Q: The target is a DUF1849 domain-containing protein from Roseobacteraceae: MLKTVLSALFILTAQAAAADYATIKSVRATQKGGLWSFTVTISHEDRGWEHFSDAWRVVDKTGKQIAIRELIHPHVDEQPLTRSLSGIDLPDNMKEVGIQVRDTVGGWNPEIKRVPLK

The starting nanobody, numbered sequentially along its chain, is: QVQLQESGGGLVQAGGSLRLSCTTSGLTVSTIHTSWFRQAPGEEREFVGAILATNGYTDYADSVKGRFTISRDNAKNTFYLQMNSLKTEDTAVYYCAAPLPGQSMALDRIKYWGQGTQVTVSS

The predicted pose of the binder on its target:
Amino acid sequence: MLKTVLSALFILTAQAAAADYATIKSVRATQKGGLWSFTVTISHEDRGWEHFSDAWRVVDKTGKQIAIRELIHPHVDEQPLTRSLSGIDLPDNMKEVGIQVRDTVGGWNPEIKRVPLK
Amino acid sequence: QVQLQESGGGLVQAGGSLRLSCTTSGLTVSTIHTSWFRQAPGEEREFVGAILATNGYTDYADSVKGRFTISRDNAKNTFYLQMNSLKTEDTAVYYCAAPLPGQSMALDRIKYWGQGTQVTVSS
């Protein structure tokens, strides 16, 4: 009896509108001359200046930003979108990074794409 | 006091070239993202291209990609829009623009706008 009342209170299905986060379709990491480059493909239903994917970033294992690639403007007709960022100096012992993507409404997608460095 | 001022607009025949300048004061051009927008009569202002402060990466609207090039001259605190292979649909008032330092290029974060310079491409 008391168990049934607690279960009903816990099942708050927030039918909140699903966040329209940008998503990462692929990441390629390459190294040249001791510096890393990342080529990241994302997907998002960009709608114009009021709602578009505006950046992706490289984070460490704690989620701290190492580098950011701004996507500059809406890409309504260029989805999936592929952009690169080069010249990233990473510690020699770093074995992976995370990639996150941001949109102007939802912010950073909380899902972090883990990318091995080799 | 931050100011952006465009120059170099004018009348040019289709297929021709024109170079716009944007002189900045109150900010160092190498430390800010800088961009060009344009507005034709009766149209909304549209993005043309930008150069990022941090790494010099450029990006362009599809309609101008391959024909327009943005560059900067840090010694003159100036950035440029080189327009080649001009078409009549490139006719517009061209604006240079910048966000506050450290801000992204999202349109709602662009703080500084120039007064505009007219480019007219005749057939």
């Amino acid at each position: 009896m008391l168990k049934t009342v607690l279960s009903a209170l816990f099942i708050l299905t927030a039918q909140a509108a699903a966040a329209d986060y940008a998503t990462i379709k692929s990441v390629r990491a390459t190294q040249k001359g001791g510096l890393w480059s990342f080529t990241v493909t994302i997907s998002h239903e960009d709608r114009g200046w009021e709602h578009f994917s505006d950046a992706w970033r490289v984070v460490d294992k704690t989620g701290k930003q190492i580098a950011i690639r701004e996507l500059i403007h809406p890409h309504v007709d260029e989805q999936p979108l592929t952009r690169s960022l080069s010249g990233i100096d990473l510690p020699d012992n770093m074995k992976e990074v995370g990639i996150q993507v941001r949109d102007t409404v939802g912010g950073w997608n909380p899902e972090i794409k883990r990318v091995p460095l080799k | 006091q931050v100011q952006l001022q465009e120059s170099g607009g004018g009348l040019v025949q289709a297929g021709g070239s024109l170079r716009l300048s944007c002189t900045t004061s109150g900010l160092t051009v190498s430390t800010i993202h800088t961009s060009w927008f344009r507005q034709a009569p009766g149209e909304e202002r549209e993005f043309v291209g930008a150069i990022l402060a941090t790494n010099g990466y450029t990006d362009y609207a599809d309609s101008v990609k391959g024909r327009f090039t943005i560059s900067r001259d840090n010694a003159k605190n100036t950035f440029y829009l080189q327009m080649n292979s001009l078409k009549t649909e490139d006719t517009a008032v061209y604006y240079c623009a910048a966000p506050l330092p450290g801000q992204s290029m999202a349109l709602d974060r662009i703080k500084y706008w120039g007064q505009g310079t007219q480019v007219t491409v005749s057939s």

A: All structures and binding changes here are computed predictions, not measurements.

Q: Would H33→N/T34→M, in the binder's CDR1, tighten or loosen its grip on the target?

A: Tighten it, by prediction, so this becomes the working design. The smaller asparagine keeps histidine's hydrogen bond to target E70 without its packing, and position 34 makes no lasting contact either way. Binder R109 loses its salt bridge to target D54. These contacts do not explain the gain.

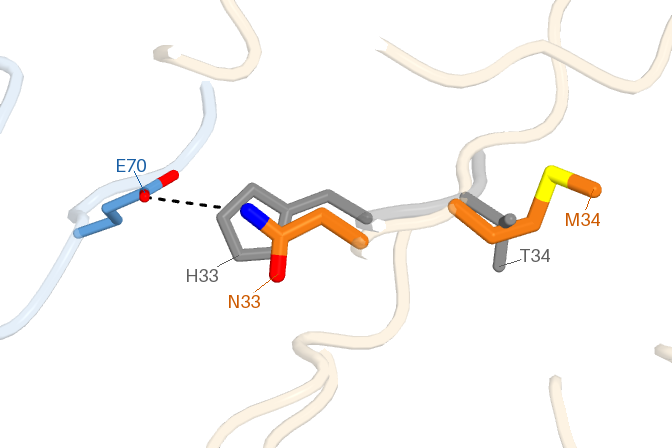
H33→N/T34→M near target E70, with old side chains gray, new ones orange and target residues blue. Here and below, any dashes link polar atoms that lie close in one sampled model; the discussion ignores those that don't recur across predictions.

Q: Does Y57→D/T58→S, in CDR2, enhance binding?

A: No, it reduces predicted binding and is dropped. Binder Y57 lay against target R69, S84 and L85 and hydrogen-bonded to the S86 backbone, while binder T58 only grazed target I72. Losing the ring may be the cost, but the variant cannot be placed reliably.

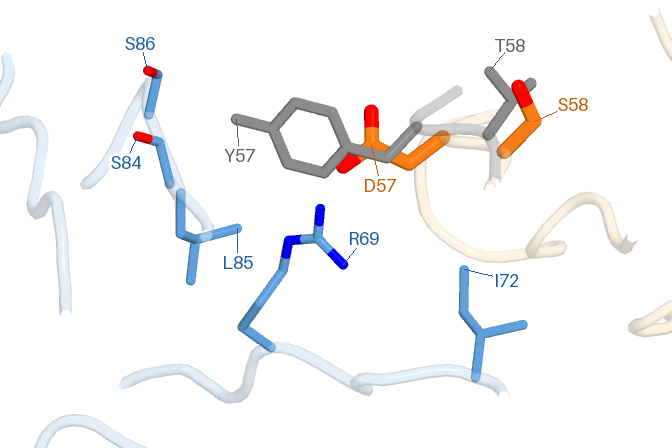
Y57→D/T58→S with target R69, I72 and S84 to S86.

Q: Is T54→I/L107→W likely to make the binder stickier?

A: Yes, it is predicted to be much stickier, and both replacements carry forward. In CDR2, I54 settles against target L85, where threonine had no stable contact. In CDR3, W107 meets target W49 as leucine did. Binder N55, S104 and R109 gain hydrogen bonds, though N33 loses its own. The new hydrophobic pairing plausibly helps, but neither replacement can be credited alone.

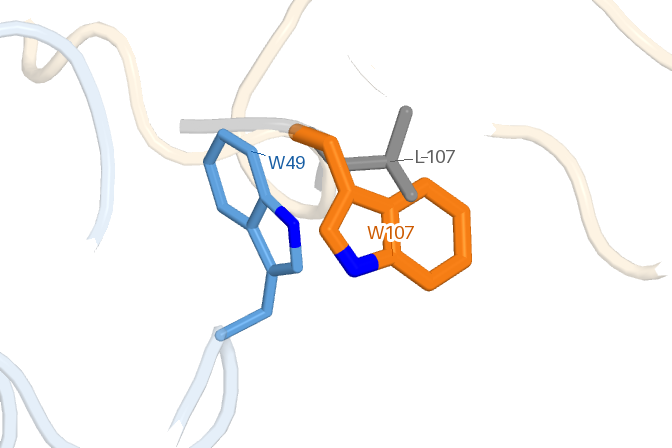
L107→W beside target W49.

Q: Would P99→N/L100→R/D108→R, in CDR3, tighten or loosen the grip?

A: Tighten it, in the model, giving a new working design. None of these positions holds the target before or after, so the effect may be indirect. Binder N33 regains its bond to target E70, and the binder's Y60 backbone bonds to target H73, although W107 leaves target W49.

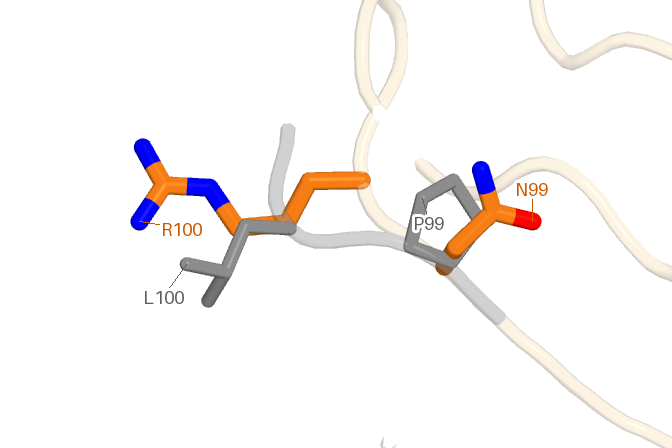
P99→N/L100→R, with no target residue near enough to draw.

Q: Does I54→V/N55→D, in CDR2, enhance binding?

A: No, predicted binding falls sharply, and the working design stays. The shorter valine only brushes target L85. Aspartate trades a hydrogen bond to the target's S86 backbone for a salt bridge with target R69, and binder Y57 loses its hold on target S84 to S86. The charge pair apparently cannot replace those strand contacts.

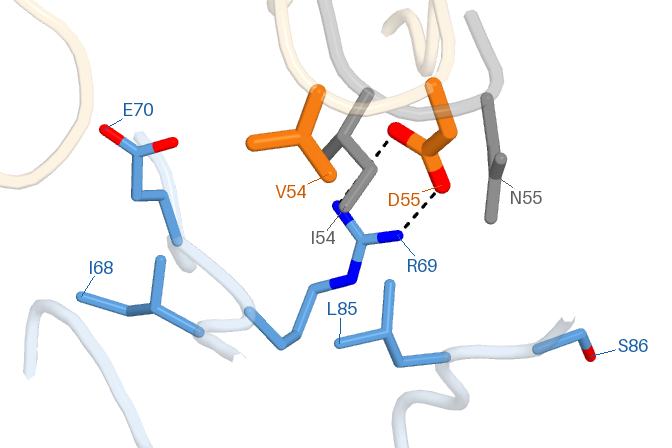
I54→V/N55→D with target R69, L85 and S86.

Q: Is T58→G/Q103→K likely to make the binder stickier?

A: No, it is predicted to be far less sticky and is set aside. Before and after, position 58 skims target I72 and position 103 skims target E70. Binder W107 replaces M105 against target W49. Glycine may make CDR2 too flexible, but the contacts offer little explanation.

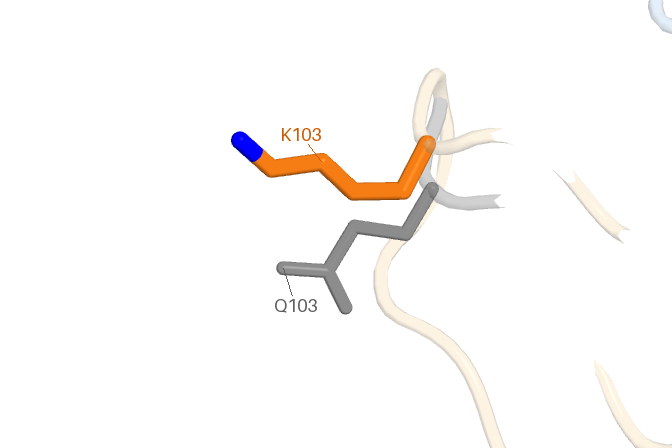
Q103→K, with no target residue within drawing range.

Q: Would Y57→N/D59→Y tighten or loosen the grip?

A: Loosen it greatly, by prediction, so neither is kept. In CDR2, D59 had hydrogen-bonded to target H73 and H75 and formed a salt bridge with R83. The bulky, neutral tyrosine instead rests on target W49 and H73, binder N57 finds no lasting partner, and the nanobody docks differently.

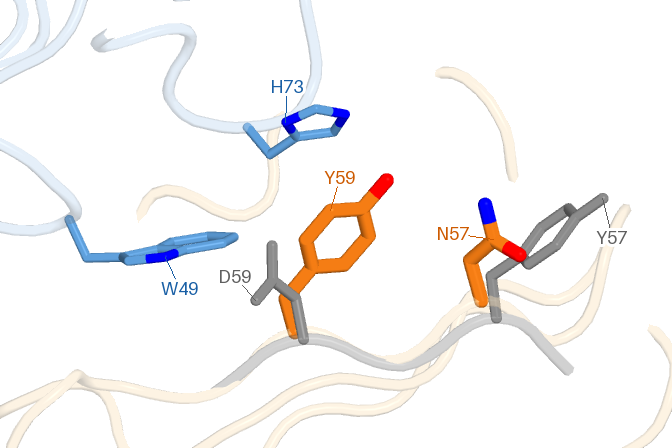
Y57→N/D59→Y near target W49 and H73, with the old binder laid onto the new pose.

Q: Does L52→I/G102→N/Q103→R enhance binding?

A: No, computed binding drops steeply, and the variant is discarded. In CDR2, isoleucine keeps leucine's contact with target I72 but loses E70. In CDR3, N102 retains the backbone bond to target E70 and adds packing against I68, while R103 hardly reaches the target. These modest changes leave the size of the drop unexplained.

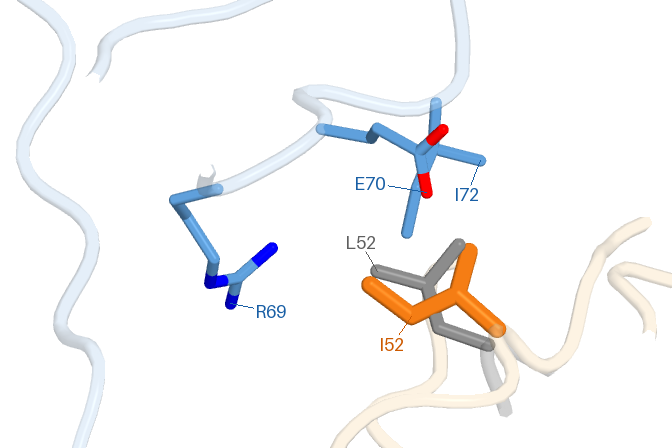
L52→I with target R69, E70 and I72.

Q: Is L52→Q/Y57→E likely to make the binder stickier?

A: No, it is modelled as much less sticky, so the working design stands. Glutamine touches target I72 but no longer E70. Glutamate forms a salt bridge with target R69 but gives up tyrosine's packing and backbone bonds, and binder I54 leaves target L85. This suggests that covering the strand matters more than pairing charges.

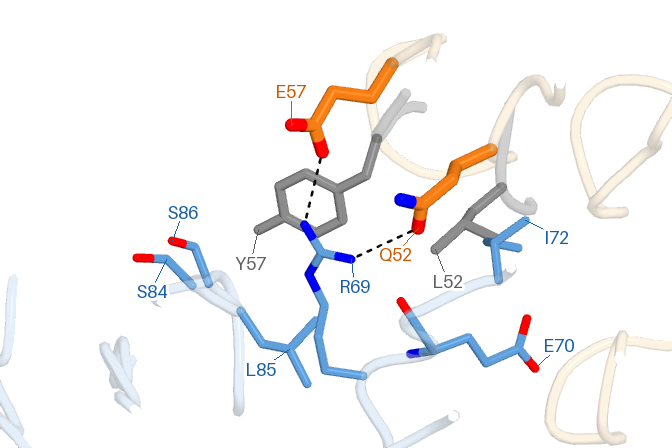
L52→Q/Y57→E with target R69, E70, I72 and S84 to S86.

Q: Would N55→Y/D59→Y/G102→L tighten or loosen the grip?

A: Loosen it markedly, in the model, and none is retained. Position 55 loses its bond to target S86, position 102 its bond to target E70, and position 59 its polar links to target H73, H75 and R83. The binder sits differently, perhaps because several anchors go at once.

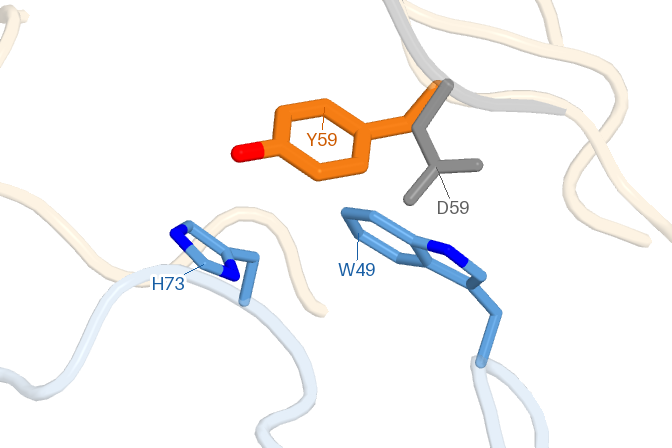
D59→Y near target W49 and H73, with the old binder overlaid on the new pose.

Q: Does D59→Y/M105→Y enhance binding?

A: No, it greatly reduces predicted binding and is dropped. It removes D59's charge along with the flexible CDR3 methionine that lay against target W49 and I72. The rings may fit poorly, but the complex is too uncertain to assign new contacts.

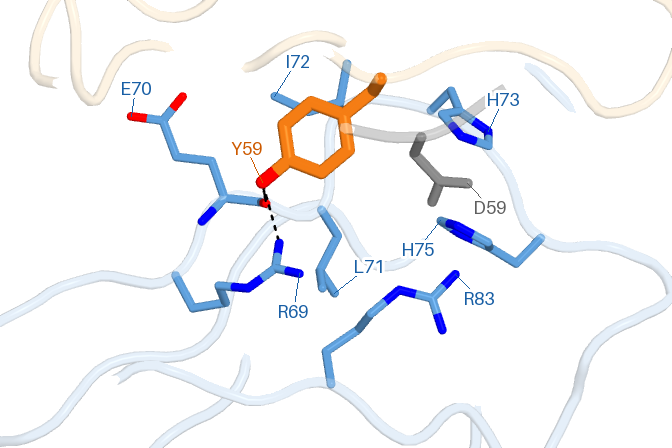
D59→Y with target I72, H73, H75 and R83.

Q: Is I54→T/Y57→H likely to make the binder stickier?

A: No, it is expected to be far less sticky and is not adopted. Threonine scarcely reaches target L85. Histidine keeps contact with target R69 and the S84 backbone but loses L85 and S86. Both replacements thin the nonpolar cover over that leucine, a plausible cost.

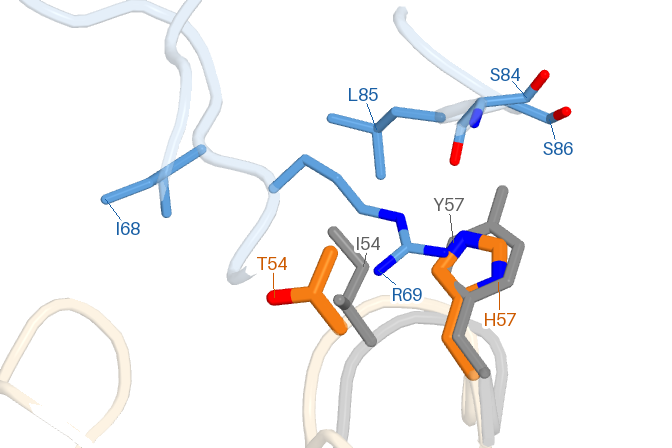
I54→T/Y57→H with target R69 and S84 to S86.

Q: Would I54→M/Y57→F tighten or loosen the grip?

A: Loosen it substantially, by prediction, leaving the working design unchanged. Methionine does not settle on target L85. Phenylalanine, lacking tyrosine's hydroxyl, stays against target R69 but loses L85 and both backbone bonds. Binder N55, D59 and Y60 each lose a hydrogen bond too. Hydrophobicity alone seems insufficient here.

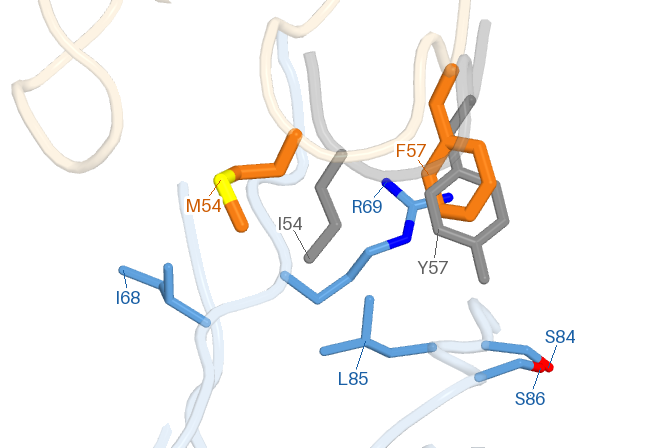
I54→M/Y57→F with target R69 and S84 to S86.

Q: Does N55→Y/G102→Y enhance binding?

A: No, it reduces modelled binding and is set aside. The hydrogen bonds to target S86 and E70 survive, while Y55 adds packing against target S86 and G87, and Y102 against target I68 and E70. The contacts do not account for the decline.

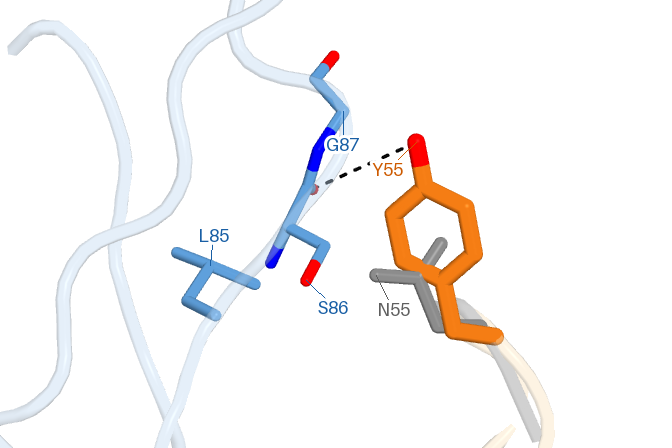
N55→Y beside target L85, S86 and G87.

Q: Is N55→D/G102→N likely to make the binder stickier?

A: No, it is predicted to be much less sticky and is not kept. N102 adds contact with target I68, but D55 again exchanges target S86 for R69. The binder shifts, and its I54 and Y57 both leave target L85. The salt bridge may draw CDR2 out of position.

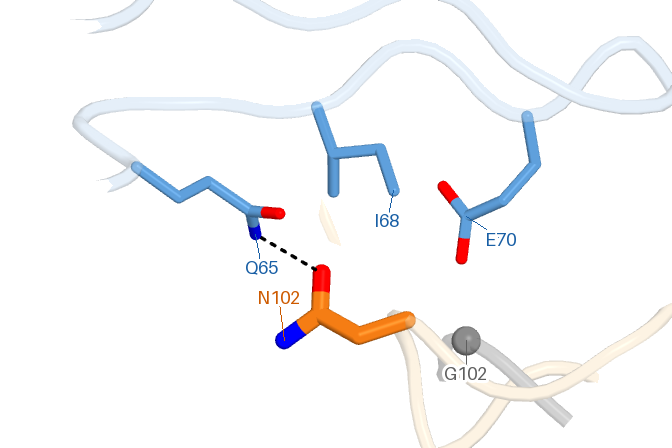
G102→N with target Q65, I68 and E70.

Q: Which design comes out best?

A: The one carrying H33→N/T34→M/T54→I/P99→N/L100→R/L107→W/D108→R, with a confidently modelled interface and far better predicted binding than the start: QVQLQESGGGLVQAGGSLRLSCTTSGLTVSTINMSWFRQAPGEEREFVGAILAINGYTDYADSVKGRFTISRDNAKNTFYLQMNSLKTEDTAVYYCAANRPGQSMAWRRIKYWGQGTQVTVSS

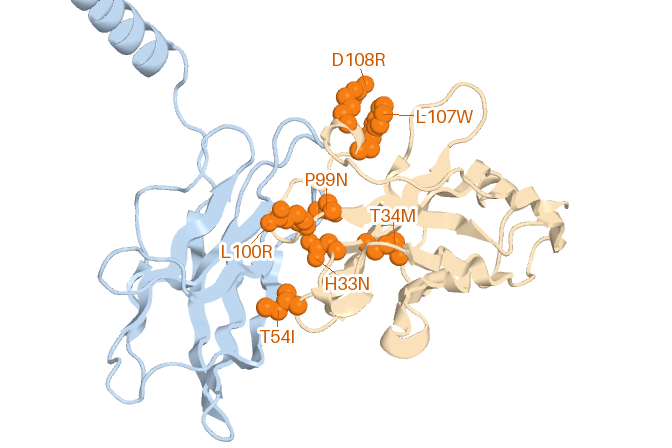
The whole final complex, with the target pale blue, the binder pale orange and side chains that differ from the start as orange spheres.

Q: What does this target want from a binder?

A: The predictions favor a CDR2 fitted to the target's S84 to S86 strand: a branched, hydrophobic isoleucine at 54, a neutral asparagine at 55, and a tyrosine at 57 for both packing and hydrogen bonding. They also favor a small acid at 59, facing target H73, H75 and R83. Nonpolar binder residues F47, L52, M105 and A106 cover the target's W49 and I72 patch, while binder N33 and the G102 backbone bond to target E70.

Because replacements came in groups, these preferences are inferences. The predictions argue against acids at 55 or 57, even when they pair with target R69, against tyrosine at 59 or added bulk at 102, and against changes that uncover target L85.